# Fitting a minibinder to a Bacillales phosphoesterase

The target was a phosphoesterase from Bacillales, possibly a single domain of the full protein.

Target sequence: MKLVIMSDTHGNTTLIEQIKEQYADATFIHCGDSELQHNMSVLEDIHIVRGNCDMDCELPDEKVIELGQTKILVVHGHYHHVDRTPLNLVYRAKELGATIVCFGHTHIAGAEWIDDVLLINPGSLTSSRSAYKESYAVAVYEEQWHVQFINVNGEKKR

Starting binder, 88 residues: MSPDEYLAAAQLDKISDEVKYVDVDIEDDPELNVYNIELKFRDGGHKRTIIFQIDKDDPFAVEFQDEIKRLLRRRGIKFRVNTRRKRQ

Structure prediction before any mutation:
């Protein structure tokens, strides 16, 4: 299983399309603040949620993805106060039986386990606040989940 | 990136001042040419593991263990470092 996770793209479509073209057998996730319309072709086959900068109310506030026995929660995180604490994400995931949460909002790439929940923030493709600069995440399951952060120009991150 | 920038990207500031002990697990992955690093601790009744990796070709890769130890010592956090090689 492979997840390709992006967020906070703020109107950019070119980068989303470039990433979709690089990955053939992946589940594509966008954690919000796309500033796009829900029916745009660039968003086809992407699991996307609404962020705080999104005007289109047809975008959902949350999505649950089921891949085999794994449930994945996708939220932007602005309603969950992710800038203050990750714990509201963990509580929501436990309510839903999700073991992975993909989120955005902070523009800060990172991954952590809290209890049995894996939290992944891919950072921002366009306006990163992390030292890794503009990034997205690739998560692969091989006996366990492995998370990599990829710079927009394809360079690996620490 | 400077050592401080790498350690910020590893989000060590998420480790609260109430944390007394951190396990540092380092996995050498020769296939991907990286070190996979897990910082394991308990905070507020929760088990937490911060995950990051360092490209072995990055200049910081030689010094990263010493920098992590130094920052944990500066904060008064006890730690143990465990290193292993990933098998395929």
């Amino acid at each position: 299983m492979k997840l390709v996770i992006m967020s906070d793209t703020h109107g950019n479509t070119t980068l989303i399309e470039q990433i979709k073209e690089q990955y053939a057998d992946a589940t594509f996730i966008h954690c919000g603040d796309s500033e796009l319309q829900h029916n745009m072709s660039v968003l086809e086959d992407i699991h996307i949620v609404r962020g705080n900068c999104d005007m289109d109310c047809e975008l959902p506030d949350e999505k649950v993805i089921e891949l085999g026995q794994t449930k994945i929660l996708v939220v932007h995180g602005h309603y969950h106060h992710v800038d203050r604490t990750p714990l509201n994400l963990v509580y929501r995931a436990k309510e839903l039986g999700a073991t992975i949460v993909c989120f955005g909002h902070t523009h800060i790439a990172g991954a952590e386990w809290i209890d049995d929940v894996l939290l992944i923030n891919p950072g921002s493709l366009t306006s990163s606040r992390s030292a890794y600069k503009e990034s997205y995440a690739v998560a692969v399951y091989e006996e366990q989940w492995h998370v990599q952060f990829i710079n927009v120009n394809g360079e690996k991150k620490r | 990136m400077s050592p401080d920038e790498y350690l910020a990207a590893a989000q060590l500031d998420k480790i609260s001042d109430e944390v007394k002990y951190v396990d540092v697990d380092i996995e050498d992955d020769p296939e991907l040419n990286v070190y996979n690093i897990e910082l394991k601790f308990r905070d507020g009744g929760h088990k937490r593991t911060i995950i990051f990796q360092i490209d072995k070709d990055d200049p910081f890769a030689v010094e990263f263990q010493d920098e992590i130890k130094r920052l944990l010592r500066r904060r008064g956090i006890k730690f143990r470092v465990n290193t292993r090689r990933k098998r395929q």

The site comprised the target's strand G110–I114 and flanking loop residues, helical P86, L87 and Y91, a loop bearing A131–K133, and strand residues Q148, F149 and N151. The binder's third strand paired with the target through backbone hydrogen bonds to A111, W113 and D115, with its first helix alongside.

All structures and binding effects described here were computed, not measured. Each round mutated the parent, the best binder up to that point. Residues belong to the binder unless assigned to the target.

## 1. A10R

A10, in the first helix, had no persistent contact with the target. The mutant ranked worse and was dropped. Arginine only grazed target I108, and although D4 and L7 gained contacts, a long, charged side chain probably suited this nonpolar neighbor poorly.

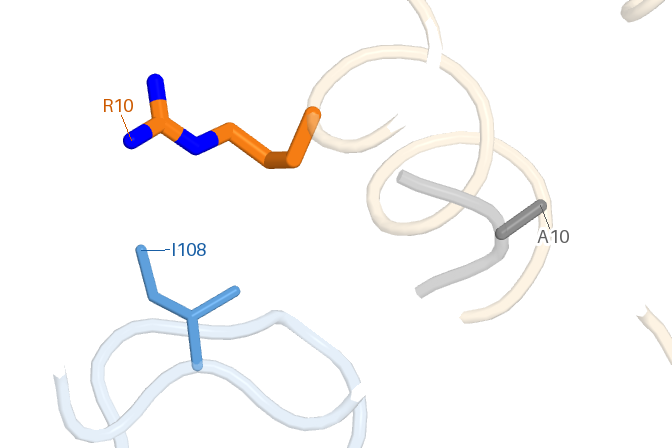
A10R near target I108, with the old binder overlaid on the new pose (old side chain gray, new orange, target residues blue). Here and below, any dashes link polar atoms that lie close in one sampled model; some don't hold up in repeat predictions, and the text doesn't count them.

## 2. Y6F

Y6, in the same helix, brushed target R158. The modelled interface was essentially unchanged, so the parent stayed. Phenylalanine made no lasting contact, suggesting that the tyrosine hydroxyl had contributed little.

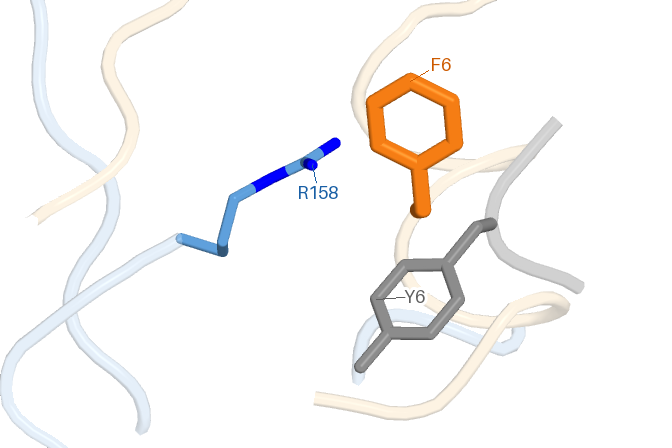
Y6F with target R158.

## 3. I54M+K86A

Neither I54 in the third strand nor K86 in a loop engaged the target. The pair ranked level with the parent and was not kept. Both replacements also stayed off the interface; the pose shifted, giving Q11 and Q53 new contacts without net benefit.

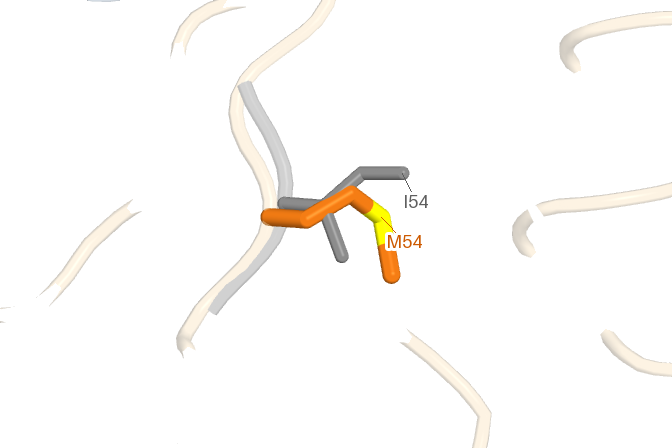
I54M, with the old binder overlaid on the new pose and no target residue near enough to draw.

## 4. I51S

I51, in the pairing strand, lay against target A111 and shared a backbone hydrogen bond with it. Serine was strongly disfavored by the calculation and discarded. The backbone bond survived but the packing vanished, implying that strand pairing needed support from a nonpolar side chain here.

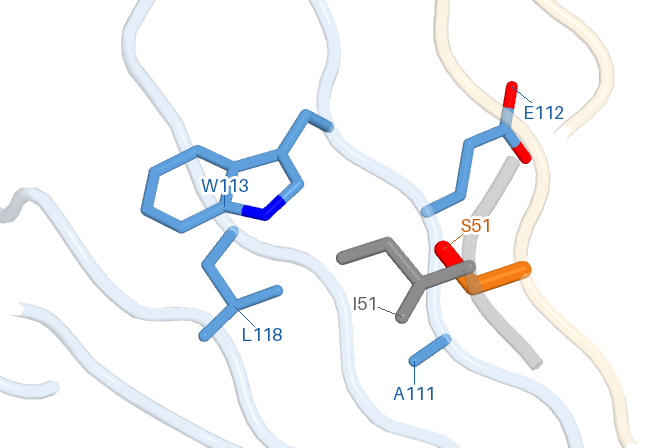
I51S with target A111, E112, W113 and L118.

## 5. Q11R+H46F+Q53N

Q11 hydrogen-bonded to the backbone of target A109, and Q53 leaned on target R158. H46 contacted the target's L87, I114 and D115, hydrogen-bonding to the last. The calculation showed no real preference, and the parent stood.

F46 kept the target's L87 and I114, while R11 and N53 made only glancing contacts. Gains elsewhere, including a salt bridge from E5 to target K133, may have offset the lost hydrogen bonds.

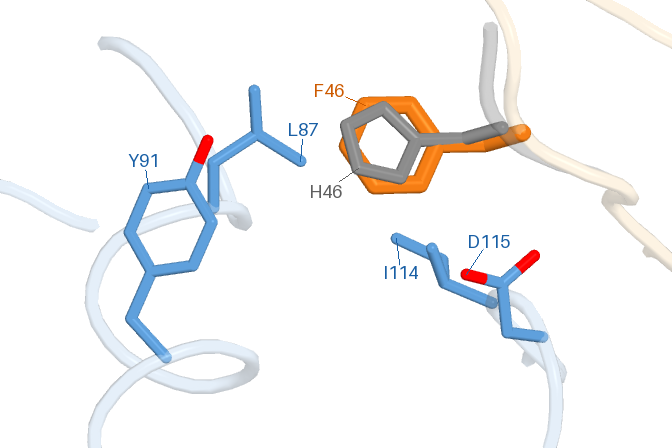
H46F with target L87, Y91, I114 and D115.

## 6. R48H+I51W

In the pairing strand, R48 formed a salt bridge with target E112 and rested on target I114; I51 covered target A111. The modelled interface deteriorated sharply, and the pair was abandoned.

H48 traded the salt bridge for a hydrogen bond, and W51 reached the target's V147 and F149 in a shifted pose. Either the lost charge or the bulky indole could have been responsible.

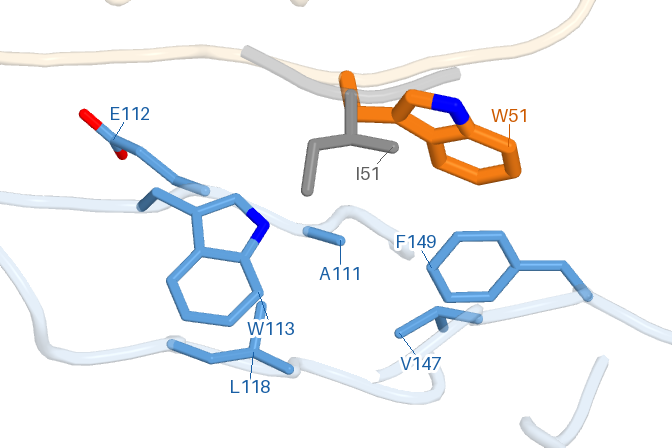
I51W with target A111, W113, V147 and F149.

## 7. S2T+K47R+V62P

S2 in a loop and V62 in the second helix had no stable target contacts, while K47 hydrogen-bonded through its backbone to target D115. The modelled interaction got stronger, and this became the parent.

R47 kept that bonding, lay against target D115 and added a salt bridge to target D116. Arginine plausibly suited this acidic loop, but T2 and P62, though still off the interface, could have helped indirectly.

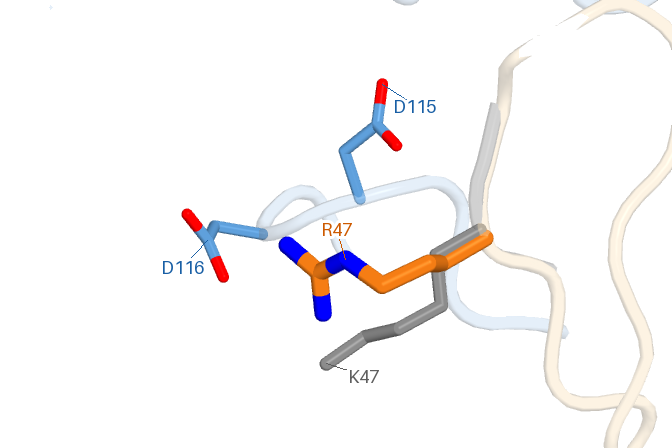
K47R with target D115 and D116.

## 8. I51V+F52D

I51 sat against the target's A111 and W113, and F52 skimmed target Y132. The ranking hardly moved, so neither mutation was retained.

V51 still covered target A111, while D52 lightly touched the target's V147 and F149. The pose shifted, and K14 gained a salt bridge to target E112. Valine, nonpolar and β-branched like isoleucine, seemed an adequate substitute in this setting.

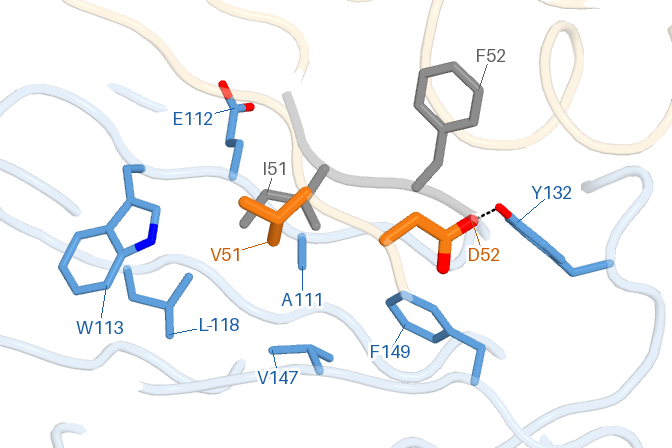
I51V+F52D with target A111, W113, Y132, V147 and F149.

## 9. Y6A

In this parent, Y6 made only marginal contact with target A131. Alanine was favored by the calculation and carried forward. Its methyl group settled against target Y132. Since phenylalanine had changed little, removing the ring probably let the helix fit more closely against this loop.

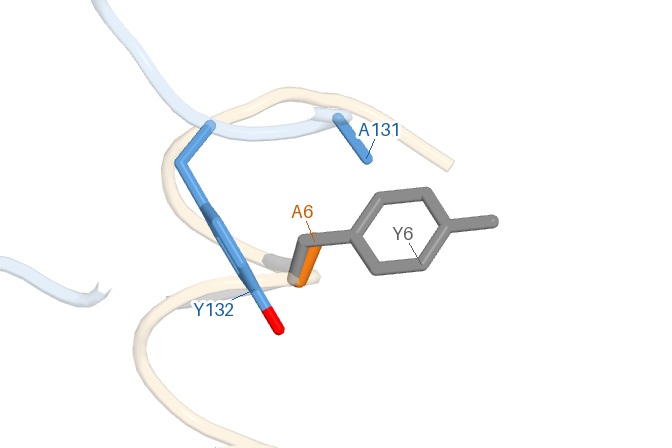
Y6A with target A131 and Y132, the old binder overlaid on the new pose.

## 10. T49W+I51L

T49 and I51 met the target's W113 and A111, respectively, through both backbone and side chain. The double mutant ranked far worse and was set aside.

Those contacts persisted, and L51 also touched target W113, so the contacts did not explain the drop. Both mutations removed β-branching, which generally favors strands, and the tryptophan may have added crowding.

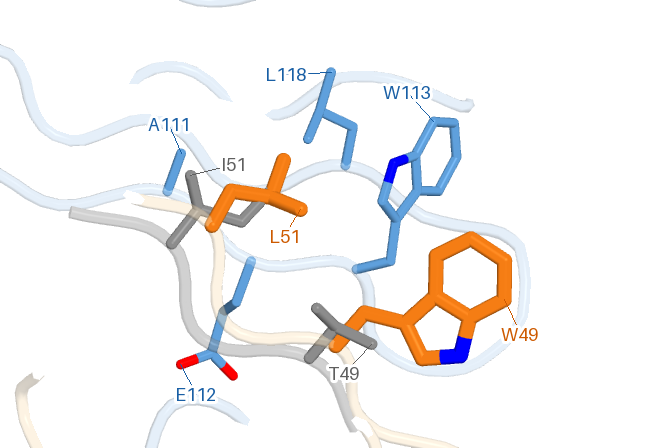
T49W+I51L with target A111, E112, W113 and L118.

## 11. H46Y+F79Y

H46 lay against the target's L87 and I114 and hydrogen-bonded to target D115; F79, in the fourth strand, was off the interface. The modelled interface improved, making this the new parent.

Y46 kept the nonpolar contacts without the hydrogen bond, and Y79 still had no target partner. Elsewhere, D55 and D58 formed salt bridges with target K133. These may explain the gain, since phenylalanine had made the same contacts at 46 in a neutral round, but neither mutation was tested alone.

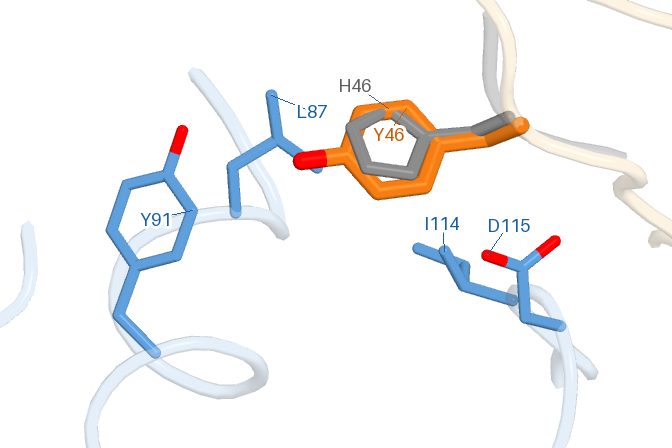
H46Y with target L87, Y91, I114 and D115.

## 12. L32M+I51T+D55I

The loop residue L32 contacted target Q148, and I51 covered target A111. D55, in the third strand, paired with target K133 and hydrogen-bonded to target N151. The modelled interaction became much weaker, and the parent was kept.

T51 preserved its contacts, but M32 and I55 merely grazed the target, and P3 and D4 lost their hold on its K133 loop. Losing the aspartate or placing a hydroxyl at 51 could each have been costly.

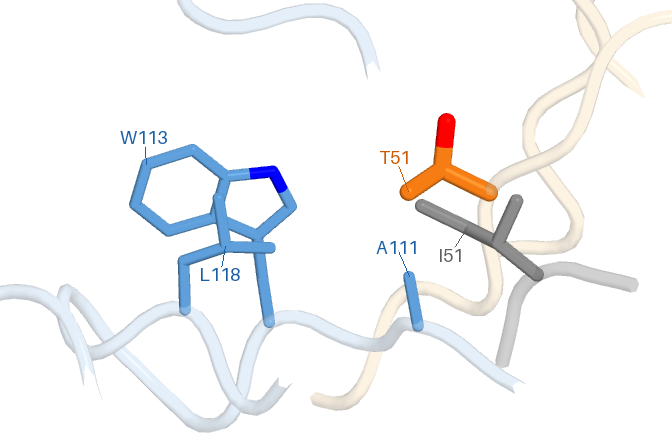
I51T with target A111, W113 and L118.

## 13. P3A+I51G+D55V

P3, in the first helix, rested on the target's Y132 and K133; I51 met target A111, and D55 the target's K133 and N151. The calculation heavily disfavored this combination, which went no further.

A3 lost contact, G51 retained only its backbone bond, and V55 just brushed target R158. The pose shifted and D4 lost its salt bridge. Nonpolar packing and charge pairing probably both suffered.

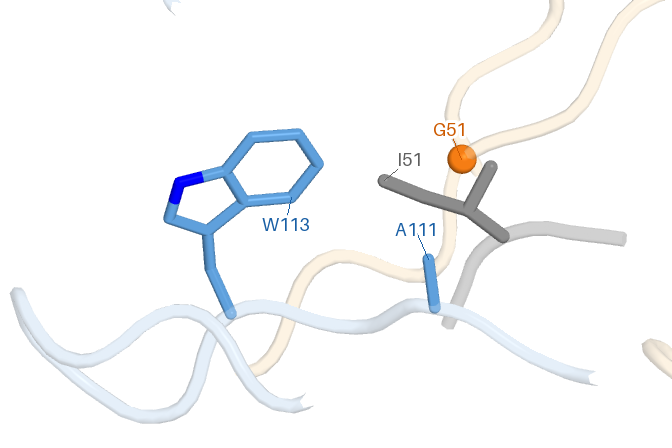
I51G with target A111 and W113.

## 14. D4S+L32F+R47K

D4 formed a salt bridge with target K133, L32 touched target Q148, and R47 bonded through its backbone to target D115. The modelled interaction was about as strong as before, and the parent remained.

S4 and D58 lost contact with target K133, F32 additionally reached target I150, and K47 preserved the backbone bonding. Neither D4 nor arginine at 47 appeared essential, although the phenylalanine may have compensated.

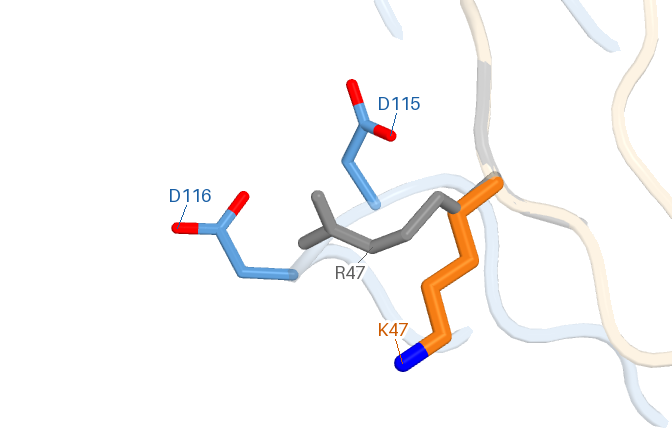
R47K with target D115 and D116.

## 15. R48V+Q53R+D55A

R48 engaged the target's E112 and I114, and D55 its K133 and N151. Q53 lay against target F149 and hydrogen-bonded to its backbone. This variant ranked far below the parent and was dropped.

In a shifted pose, V48 and R53 made only faint contacts and A55 none. Stripping polar anchors from along the strand was the likely cause, though their individual shares were unresolved.

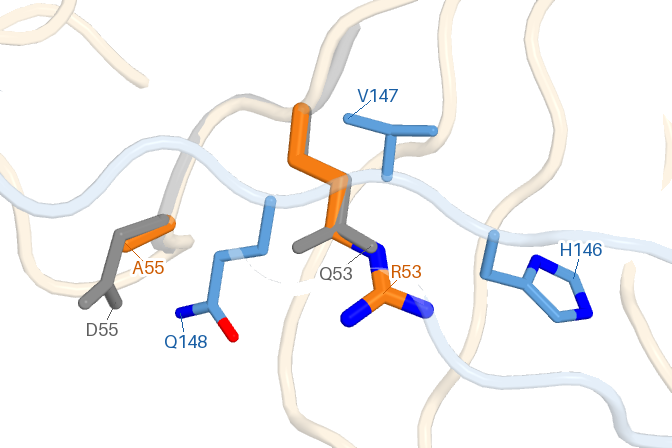
Q53R+D55A with target H146, V147 and Q148, the old binder overlaid on the new pose.

## 16. A10D+D55E

A10 now nestled against the target's I108 and Y132, while D55 held its K133 and N151. A large deterioration of the modelled interface followed, so the parent stayed.

The pose shifted: D10 kept target I108 and hydrogen-bonded to target S130, while E55 bonded to target Q148 instead of its former partners. A charge at 10 may again have been unwelcome, or glutamate too long to replace aspartate.

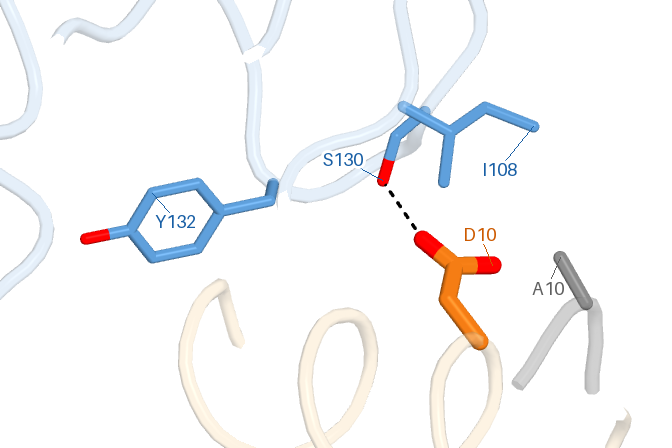
A10D with target I108, S130 and Y132.

## 17. R48P

R48 bridged to target E112 and lay across target I114. With proline, the design ranked much worse and was discarded. No reliable pose emerged, so new contacts could not be assigned. Proline removed the charge and probably also distorted the pairing strand.

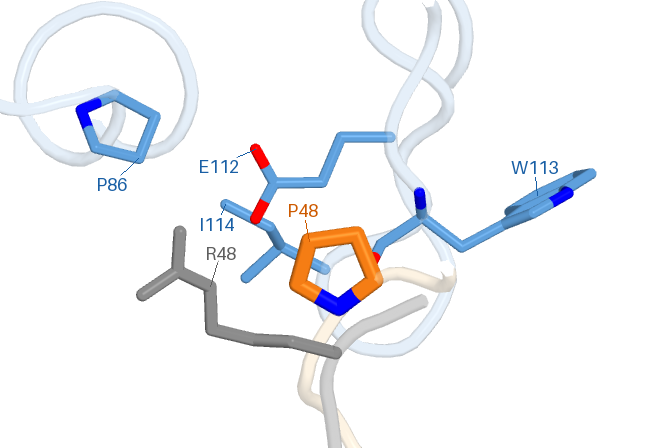
R48P overlaid on the parent's pose, with target P86, E112, W113 and I114.

## 18. A6L+R48Y+I50K

A6 touched target Y132. R48 and I50 both met target E112, the arginine through a salt bridge. The modelled interaction weakened greatly, and the mutations were not adopted.

L6 lost contact, Y48 kept only target I114, and K50 took over the salt bridge in a shifted pose. Relocating the charge did not rescue the design, perhaps because added bulk at 6 also displaced the helix, where P3 and D4 lost contacts.

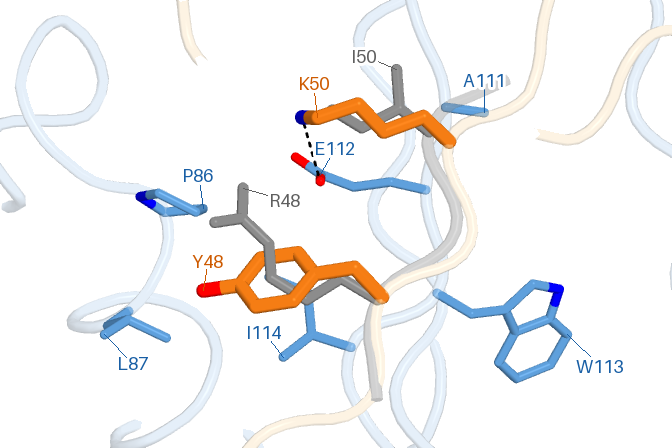
R48Y+I50K with target L87, A111, E112, W113 and I114.

## What the target wants

The best design came from round 11 and carried S2T+Y6A+H46Y+K47R+V62P+F79Y. It ranked far better than the start, with a confidently predicted interface.

Final sequence: MTPDEALAAAQLDKISDEVKYVDVDIEDDPELNVYNIELKFRDGGYRRTIIFQIDKDDPFAPEFQDEIKRLLRRRGIKYRVNTRRKRQ

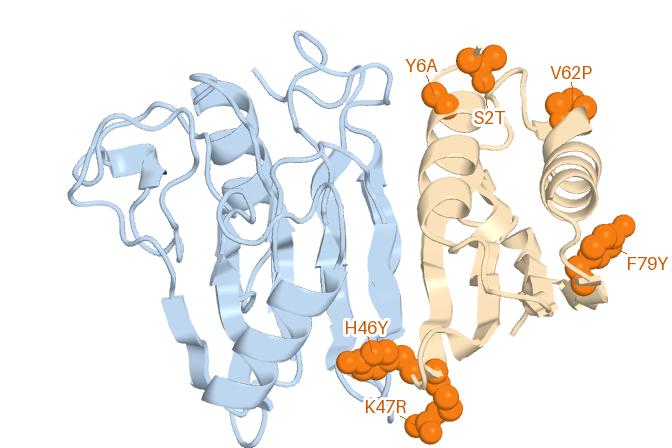
The final complex, with the target pale blue, the binder pale orange and side chains changed from the start as orange spheres.

The predictions favored an intact strand, with binder positions 47, 49 and 51 bonded to the target's D115, W113 and A111. Position 51 preferred a nonpolar, β-branched side chain: isoleucine, or possibly valine. Arginine suited 48, where it met target E112 and I114. An aromatic ring at 46 covered target L87 and I114, and either arginine or lysine served at 47.

The models also favored alanine at 6 and 10, near target Y132 and I108, and aspartate at 55, between target K133 and N151. Every replacement of D55 accompanied a large predicted loss, though always alongside other mutations. The calculations argued against bulk at 6, charge at 10, proline in the pairing strand, and polar or very small side chains at 51.